The starting design is a 91-residue minibinder modelled against a tRNA-specific adenosine deaminase from Burkholderiaceae.

Target: MIAVSKSASADEIDSTAAERDRRFMALAQVAAEKARALGEVPVGAVLVRGDDVISTGFNHPIGAHDPSAHAEMAALRAASIALENYRLPGCELFVTLEPCIMCAGAIMHARIARVVFGAHDPKTGACGSVVDAFAIGNLNHHTTVTGGILGEECANALRSFFAERRRETKAARDARNAGLADPTDPLLPRP

Starting binder: MNKYQRAQEILNSMTAEQRRDFLLRAFGIPADFDEDQLDDAVIGLEYGYDLNGGASKIDRVLSNDEEIERSKSRLTPAQRAVFEEIVRELR

The two are predicted to dock like this:
């Protein structure tokens, strides 16, 4: 059979590009789960060039005692080492949460071609939520931004992490209140 | 337990009504927050992720000596004792 591949329509091209973006965002979610396993807020990042994964990163500011130890920063540092360049032109950075102003600045310094994020961050997001750092023409070196890729899934990972923390807090409070119902226990904590 | 868990234990020694009034007077946490929202304020402080604006309100007070003194002036003696324990843990 002679099969001549038809040129993809604009909708088919957009769907294929969206599938690629979802694939790399799913890898960023795998990196986010490493943060969660260490008791960190589950944010993950993957840096790619073409179809090649160059580096990954995950959020770890508590464990590293480093307020800058965000997933994006880890991925940028590792990729810069791997490629022996602090400039990473042609690279795309996938991150599960909208970058903050610190990471947006690092992304622009790295000359990242495109940043792709999952969940919006209404409290600290610098890619359209609180501010849009990439819209500042004197600062941006043509970095483009795509948001909302696996956005609900990425948001759910964050909600799940904090729901678990909330359940732990409630369980501890319930155990304390049950202990306070026994005034003869000399080891009970006091208010 | 880390310092944020110890601070939460101090808060857990109060009733829900006492905790709500204390957090309002000490930090300006809205009086209409339910228990989940109050817990989220302290959890958000620990993790640096502001779930509902509560963590930012606590941080603003704890990072500034003048704000700490203003908070003390709004508290009853019992609330001030709790507040001073929390300041000792988290500053």
């Amino acid at each position: 059979m002679i099969a001549v591949s038809k040129s993809a329509s604009a909708d088919e091209i957009d769907s294929t590009a969206a599938e690629r973006d979802r694939r790399f965002m799913a890898l960023a979610q795998v990196a986010a789960e490493k943060a969660r396993a260490l008791g960190e807020v589950p944010v993950g990042a993957v840096l790619v060039r073409g179809d090649d994964v160059i580096s990954t990163g995950f959020n770890h500011p508590i464990g590293a005692h480093d307020p800058s130890a965000h997933a994006e920063m880890a991925a940028l540092r590792a990729a810069s080492i791997a490629l022996e360049n602090y400039r990473l032109p042609g690279c795309e950075l996938f991150v599960t949460l909208e970058p903050c102003i610190m990471c947006a600045g690092a992304i622009m310094h790295a000359r990242i071609a495109r940043v792709v994020f999952g969940a919006h961050d209404p409290k600290t997001g610098a890619c359209g939520s609180v501010v849009d750092a990439f819209a500042i023409g004197n600062l941006n070196h043509h970095t483009t931004v795509t948001g909302g890729i696996l956005g609900e899934e990425c948001a759910n990972a964050l909600r799940s992490f904090f729901a678990e923390r909330r359940r732990e807090t409630k369980a501890a409070r319930d155990a304390r209140n049950a202990g306070l119902a026994d005034p003869t226990d000399p080891l009970l904590p006091r208010p | 337990m880390n310092k944020y868990q110890r601070a939460q234990e101090i808060l857990n020694s109060m009733t829900a009504e006492q905790r709500r009034d204390f957090l309002l007077r000490a930090f300006g946490i809205p009086a209409d927050f339910d228990e989940d929202q109050l817990d989220d304020a302290v959890i958000g402080l620990e993790y640096g992720y502001d779930l509902n604006g509560g963590a930012s309100k606590i941080d603003r007070v704890l990072s500034n000596d003048e704000e700490i003194e203003r908070s003390k002036s709004r508290l009853t003696p019992a609330q001030r004792a709790v507040f001073e324990e929390i300041v000792r843990e988290l500053r």

The binder lays its third helix along a target helix bearing Phe161, Phe162, Arg165, Arg166, Lys170 and Arg173. Its first two helices also approach Arg173, while the loop after the third reaches the target's Val41, Leu97 and Lys123. Nothing here has been assayed: structures and effects on binding are all model predictions. Every mutation is in the binder, and each variant is compared with the current lead, initially this design.

## Proline at 43

Ile43, in the third helix, rests against the target's Phe162, Arg165 and Arg166. What does I43P do?

It makes a far poorer predicted binder, with no reliable placement on the target. Proline lacks a backbone amide hydrogen, so it probably distorts the helix as well as removing nonpolar surface.

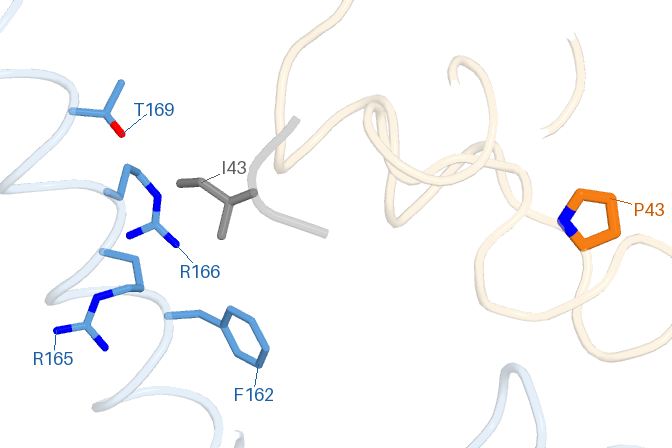
I43P, overlaid on the earlier pose, with the old side chain gray, the new one orange and target Phe162, Arg165, Arg166 and Thr169 blue. Throughout, dashed lines are the polar contacts of just the one model drawn; the text follows the consensus of the predictions, so the two can differ.

## Lysine at 19

Arg19, in the second helix, leans on the target's Arg173 despite their like charges. How does R19K compare?

Predicted binding is poorer. Lys19 makes no lasting target contact, and the binder's Asn12 loses its hydrogen bond to Arg173. Flat guanidinium groups can stack, so arginine may steady Arg173 in a way lysine cannot.

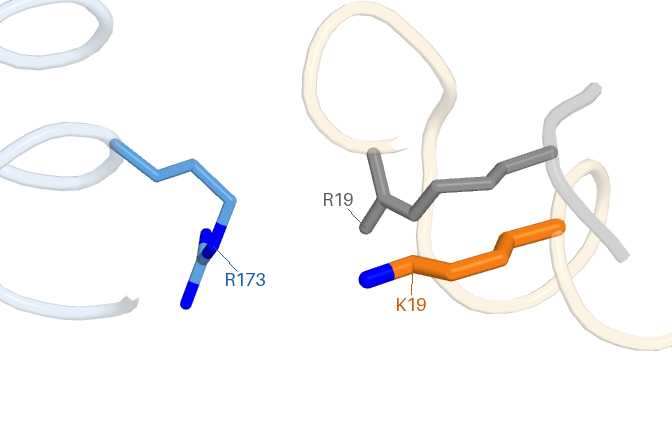
R19K beside target Arg173.

## Isoleucine at 40

Asp40, in the third helix, lies against the target's Arg166 and forms a salt bridge with it. What follows from D40I?

The variant is a much poorer predicted binder and finds no dependable pose. Isoleucine cannot pair with a positive charge, which probably explains the loss.

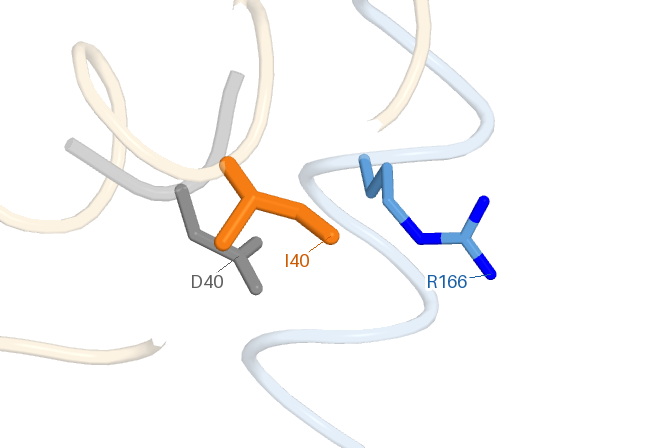
D40I beside target Arg166.

## Leucine at 47

Tyr47, late in the third helix, touches the target's Val41, Ile62, Phe161 and Arg165. How does Y47L fare?

It gives a better predicted binder and becomes the current lead. Leu47 trades Ile62 for Phe162, and the binder's Glu46 gains a salt bridge to Arg165. A compact nonpolar side chain may settle more closely into this hydrophobic patch.

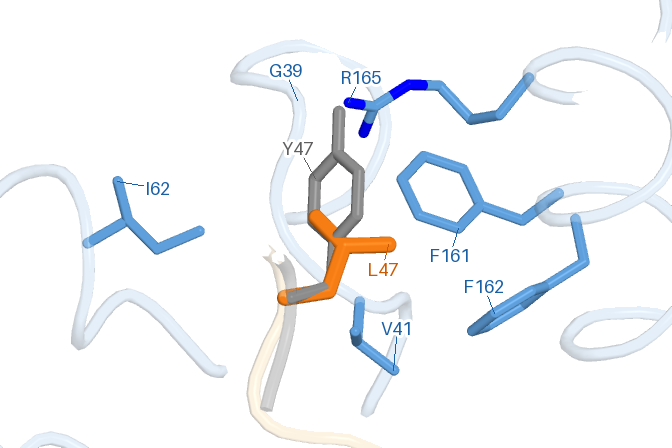
Y47L among target Val41, Ile62, Phe161, Phe162 and Arg165.

## Phenylalanine at 49

In the current lead, the loop residue Tyr49 meets the target's Val41, Leu97 and Phe162. What happens when Y49F removes its hydroxyl?

The result is a better predicted binder, so Phe49 is carried forward with Leu47. The ring keeps the same partners. Because they are nonpolar, the hydroxyl was probably costly to bury among them.

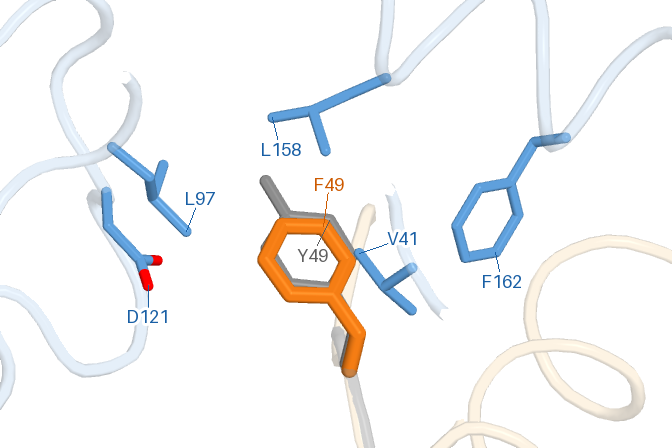
Y49F with target Val41, Leu97, Asp121, Leu158 and Phe162.

## Positions 10 and 40

Ile10, in the first helix, has no regular target contact, while Asp40 now touches the target's Phe162 as well as pairing with Arg166. What comes of I10P/D40L?

This pair makes a far poorer predicted binder. Leu40 keeps both neighbours but cannot form the salt bridge. The binder's Asn12 and Asp36 also lose their links to target Arg173 and Lys170, respectively. Lost charge, a helix disturbed by proline, or both could be responsible.

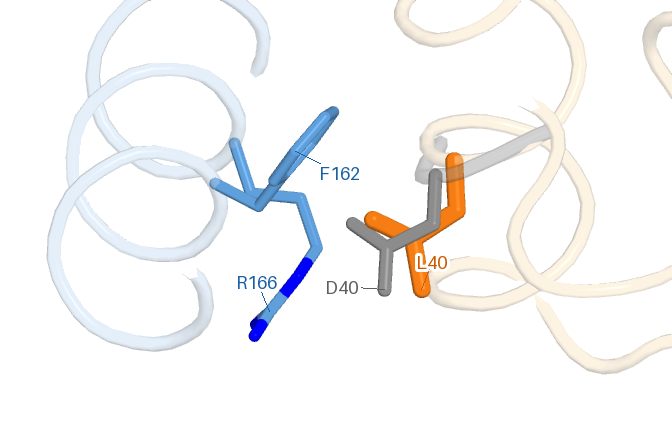
D40L with target Phe162 and Arg166.

## Isoleucine at 51

Leu51 sits in the loop, against the target's Phe162. Does the isomer swap L51I matter?

It does: predicted binding is far poorer, and the pose becomes uncertain. Isoleucine branches closer to the backbone, which may disturb the loop's shape or its fit against the ring.

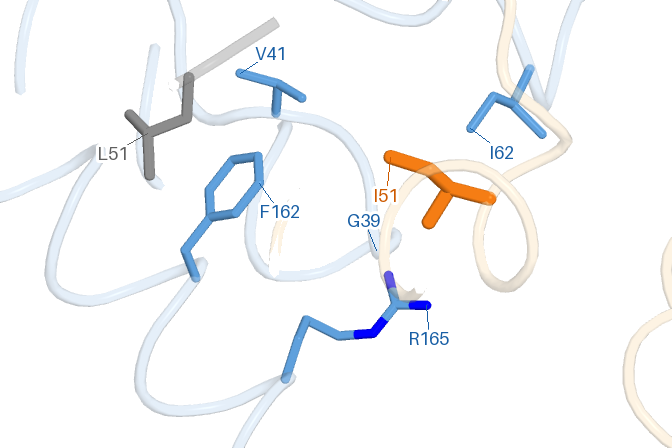
L51I, overlaid on the earlier pose, near target Val41, Ile62, Phe162 and Arg165.

## Positions 39 and 43

In the third helix, Asp39 touches the target's Arg166 and pairs with Arg173, while Ile43 covers Phe162, Arg165 and Arg166. Where does D39Y/I43Q lead?

It leads to a much poorer predicted binder. Tyr39 touches Arg166 and Thr169 and hydrogen-bonds to Arg173; Gln43 touches Phe162 and hydrogen-bonds to Arg165. The binder's Leu47 picks up a contact with Arg165, but its Asn12 and Arg19 lose interactions with Arg173. The new hydrogen bonds apparently cannot replace a salt bridge and nonpolar packing, though neither mutation can be blamed alone.

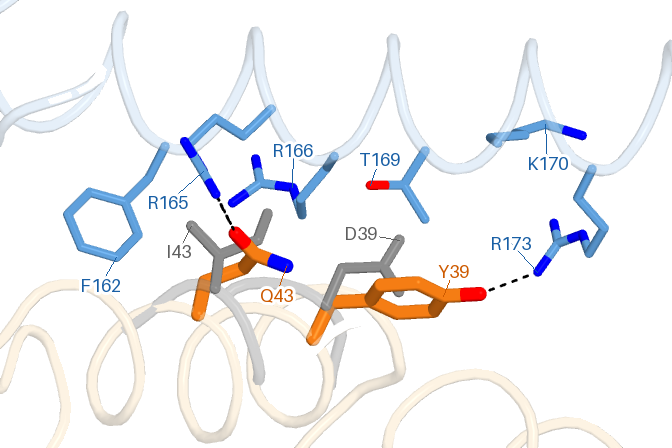
D39Y/I43Q with target Phe162, Arg165, Arg166, Thr169 and Arg173.

## Phenylalanine at 43

Ile43 lies between the target's Phe162, Arg165 and Arg166. What if I43F puts an aromatic ring there?

The variant is a far poorer predicted binder. Phe43 reaches the same residues, but the binder shifts on the target, suggesting that the ring is too bulky for the original fit.

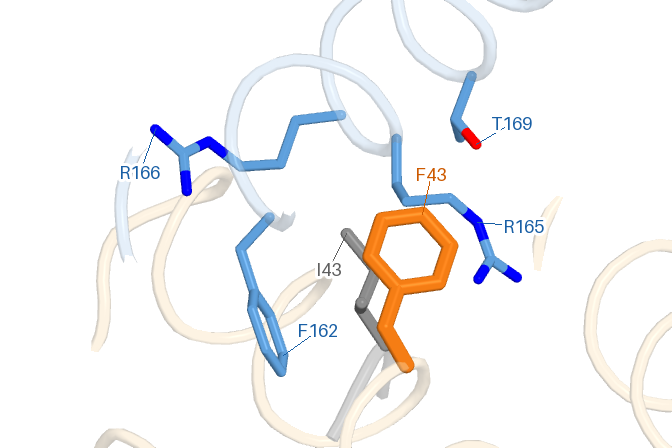
I43F with target Phe162, Arg165, Arg166 and Thr169.

## Positions 43 and 82

I43V shortens the side chain facing the target's Phe162, Arg165 and Arg166, and V82F enlarges a sixth-helix residue with no steady hold on the target. How does I43V/V82F do?

Predicted binding is much poorer, and no convincing pose emerges. Val43 may leave a gap, or Phe82 may strain the binder's fold; the pair cannot tell us which.

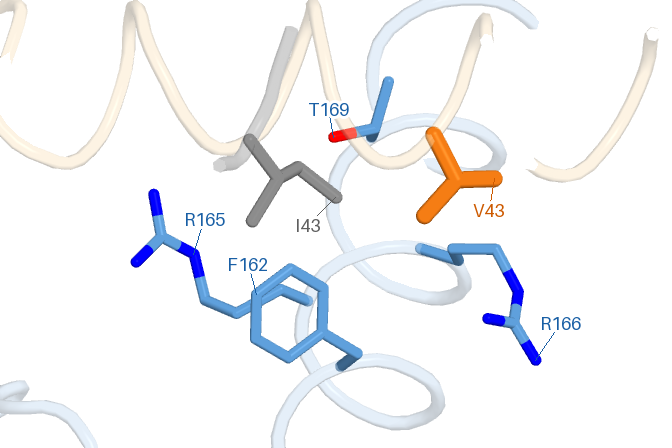
I43V, overlaid on the earlier pose, with target Phe162, Arg165, Arg166 and Thr169.

## Glutamate at 82

Val82 makes no persistent contact with the target. What does adding a charge through V82E do?

It yields a far poorer predicted binder that cannot be placed reliably. Interface contacts do not explain this. Valine may support the binder's own packing, which glutamate, or the earlier phenylalanine, could upset.

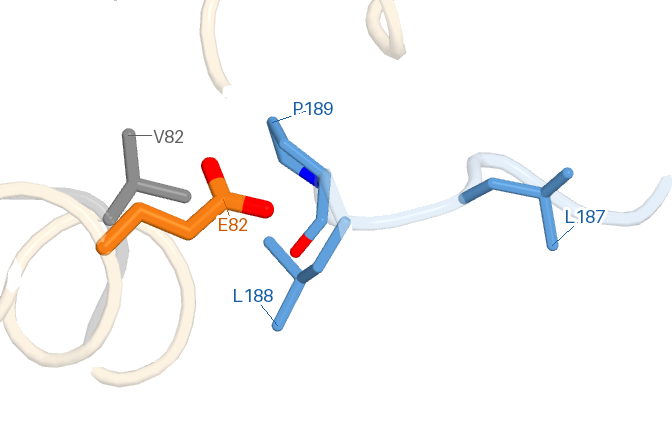
V82E, overlaid on the earlier pose, with target Leu187, Leu188 and Pro189.

## Tryptophan at 53

Gly53, in the loop, only grazes the target's Lys123. What is the effect of G53W?

The variant is a much poorer predicted binder, lacking a well-defined pose. There may be no room for tryptophan, or the loop may need backbone angles that glycine adopts more easily.

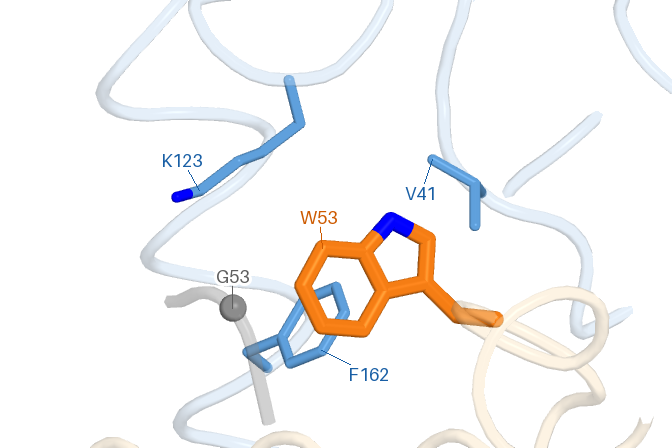
G53W, overlaid on the earlier pose, near target Val41, Lys123 and Phe162.

## Positions 6 and 47

Arg6, in the first helix, does not engage the target, whereas Leu47 nestles against its Val41, Phe161 and Phe162. What should we expect from R6F/L47Q?

A far poorer predicted binder results. The pose moves, neither new residue holds a target contact, and the binder's Asp36 loses its salt bridge to target Lys170. Polar glutamine probably suits the hydrophobic patch badly, although Phe6 may contribute.

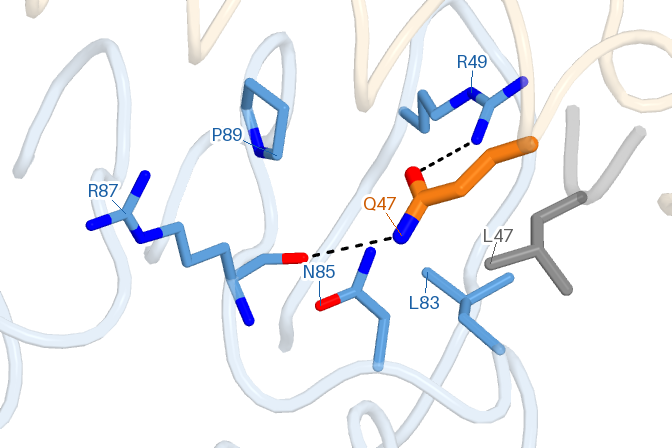
L47Q, with the old binder overlaid on the new pose, near target Arg49, Leu83, Asn85, Arg87 and Pro89.

## Positions 39 and 47

Asp39 touches the target's Arg166 and pairs with Arg173, and Leu47 covers its Val41, Phe161 and Phe162. How does D39H/L47A turn out?

This is a much poorer predicted binder, with no trustworthy placement. Histidine removes a negative charge and alanine removes most of a nonpolar side chain, so either or both could account for it.

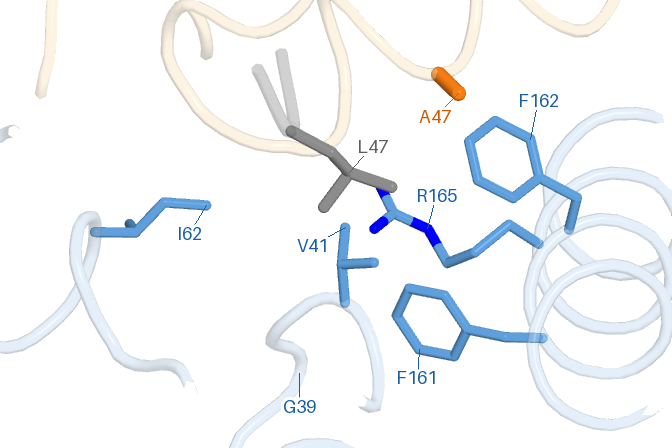
L47A, overlaid on the earlier pose, among target Val41, Ile62, Phe161, Phe162 and Arg165.

## Positions 24 and 63

Neither Leu24, in the second helix, nor Ser63, in the fourth, keeps contact with the target. What does L24S/S63Q bring?

It is a better predicted binder and takes over as the current lead. The new residues also stay clear of the target, so contacts offer no explanation. An effect on the binder's own structure is possible, but neither mutation can be credited separately.

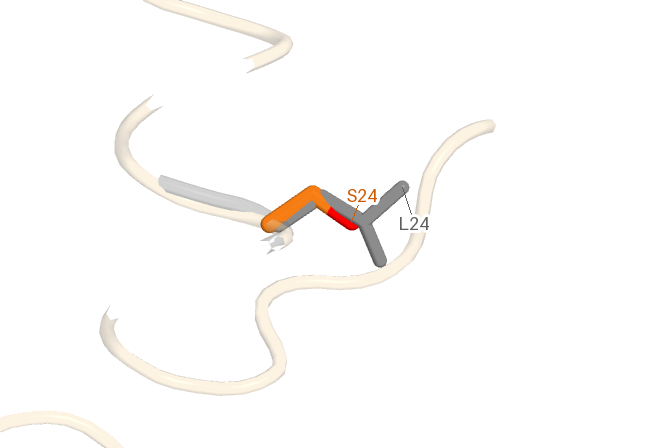
L24S, with no target residue near enough to be drawn.

## Tyrosine at 40

Asp40 still touches the target's Phe162 and pairs with Arg166. What happens with D40Y?

Predicted binding is far poorer. Tyr40 touches both residues but forms no salt bridge. The binder's Asp39 picks up a bridge to Arg166, while its Asp36 loses the one to target Lys170. Together with the isoleucine and leucine variants, this suggests that packing cannot substitute for a small acidic side chain here.

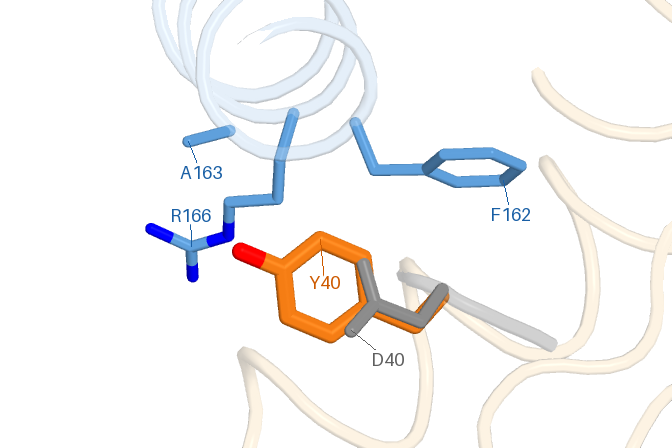
D40Y with target Phe162, Ala163 and Arg166.

## What this target wants

The best design overall carries L24S/Y47L/Y49F/S63Q. It is a far better predicted binder than the start, and its interface is modelled with confidence.

Final binder: MNKYQRAQEILNSMTAEQRRDFLSRAFGIPADFDEDQLDDAVIGLELGFDLNGGASKIDRVLQNDEEIERSKSRLTPAQRAVFEEIVRELR

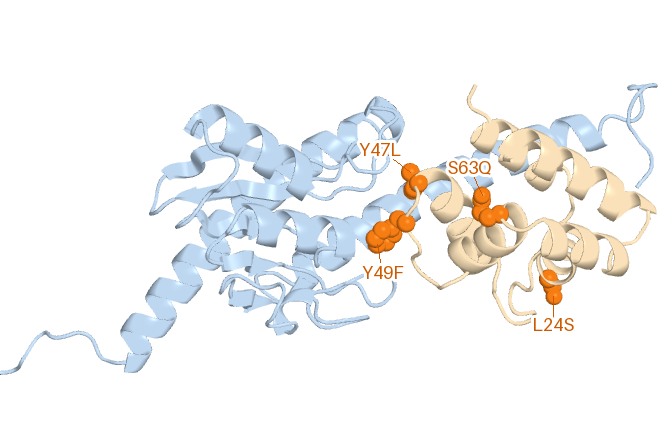
The final complex, with the target pale blue, the binder pale orange and side chains that differ from the start as orange spheres.

The predictions favor closely fitted nonpolar side chains around the target's Val41, Leu97, Phe161 and Phe162: the binder's Ile43, Leu47, Phe49 and Leu51. Shape appears to matter as much as hydrophobicity, since leucine outdoes tyrosine at 47 and isoleucine at 51.

Along the target's basic helix, they favor acids. The binder's Asp40 pairs with Arg166, Asp36 with Arg166 and Lys170, Asp39 with Arg173, and Glu46 with Arg165; the evidence is clearest for Asp40. The binder's Asn12 and Arg19 also meet Arg173, and arginine is preferred to lysine at 19.

The predictions argue against proline or an aromatic ring at 43, uncharged replacements at 40, tryptophan at 53 and glutamate at 82. Paired mutations warn, less firmly, against losing the acid at 39 or putting a tiny or polar residue at 47. Positions without target contacts also deserve care, since changes there move predicted binding in both directions.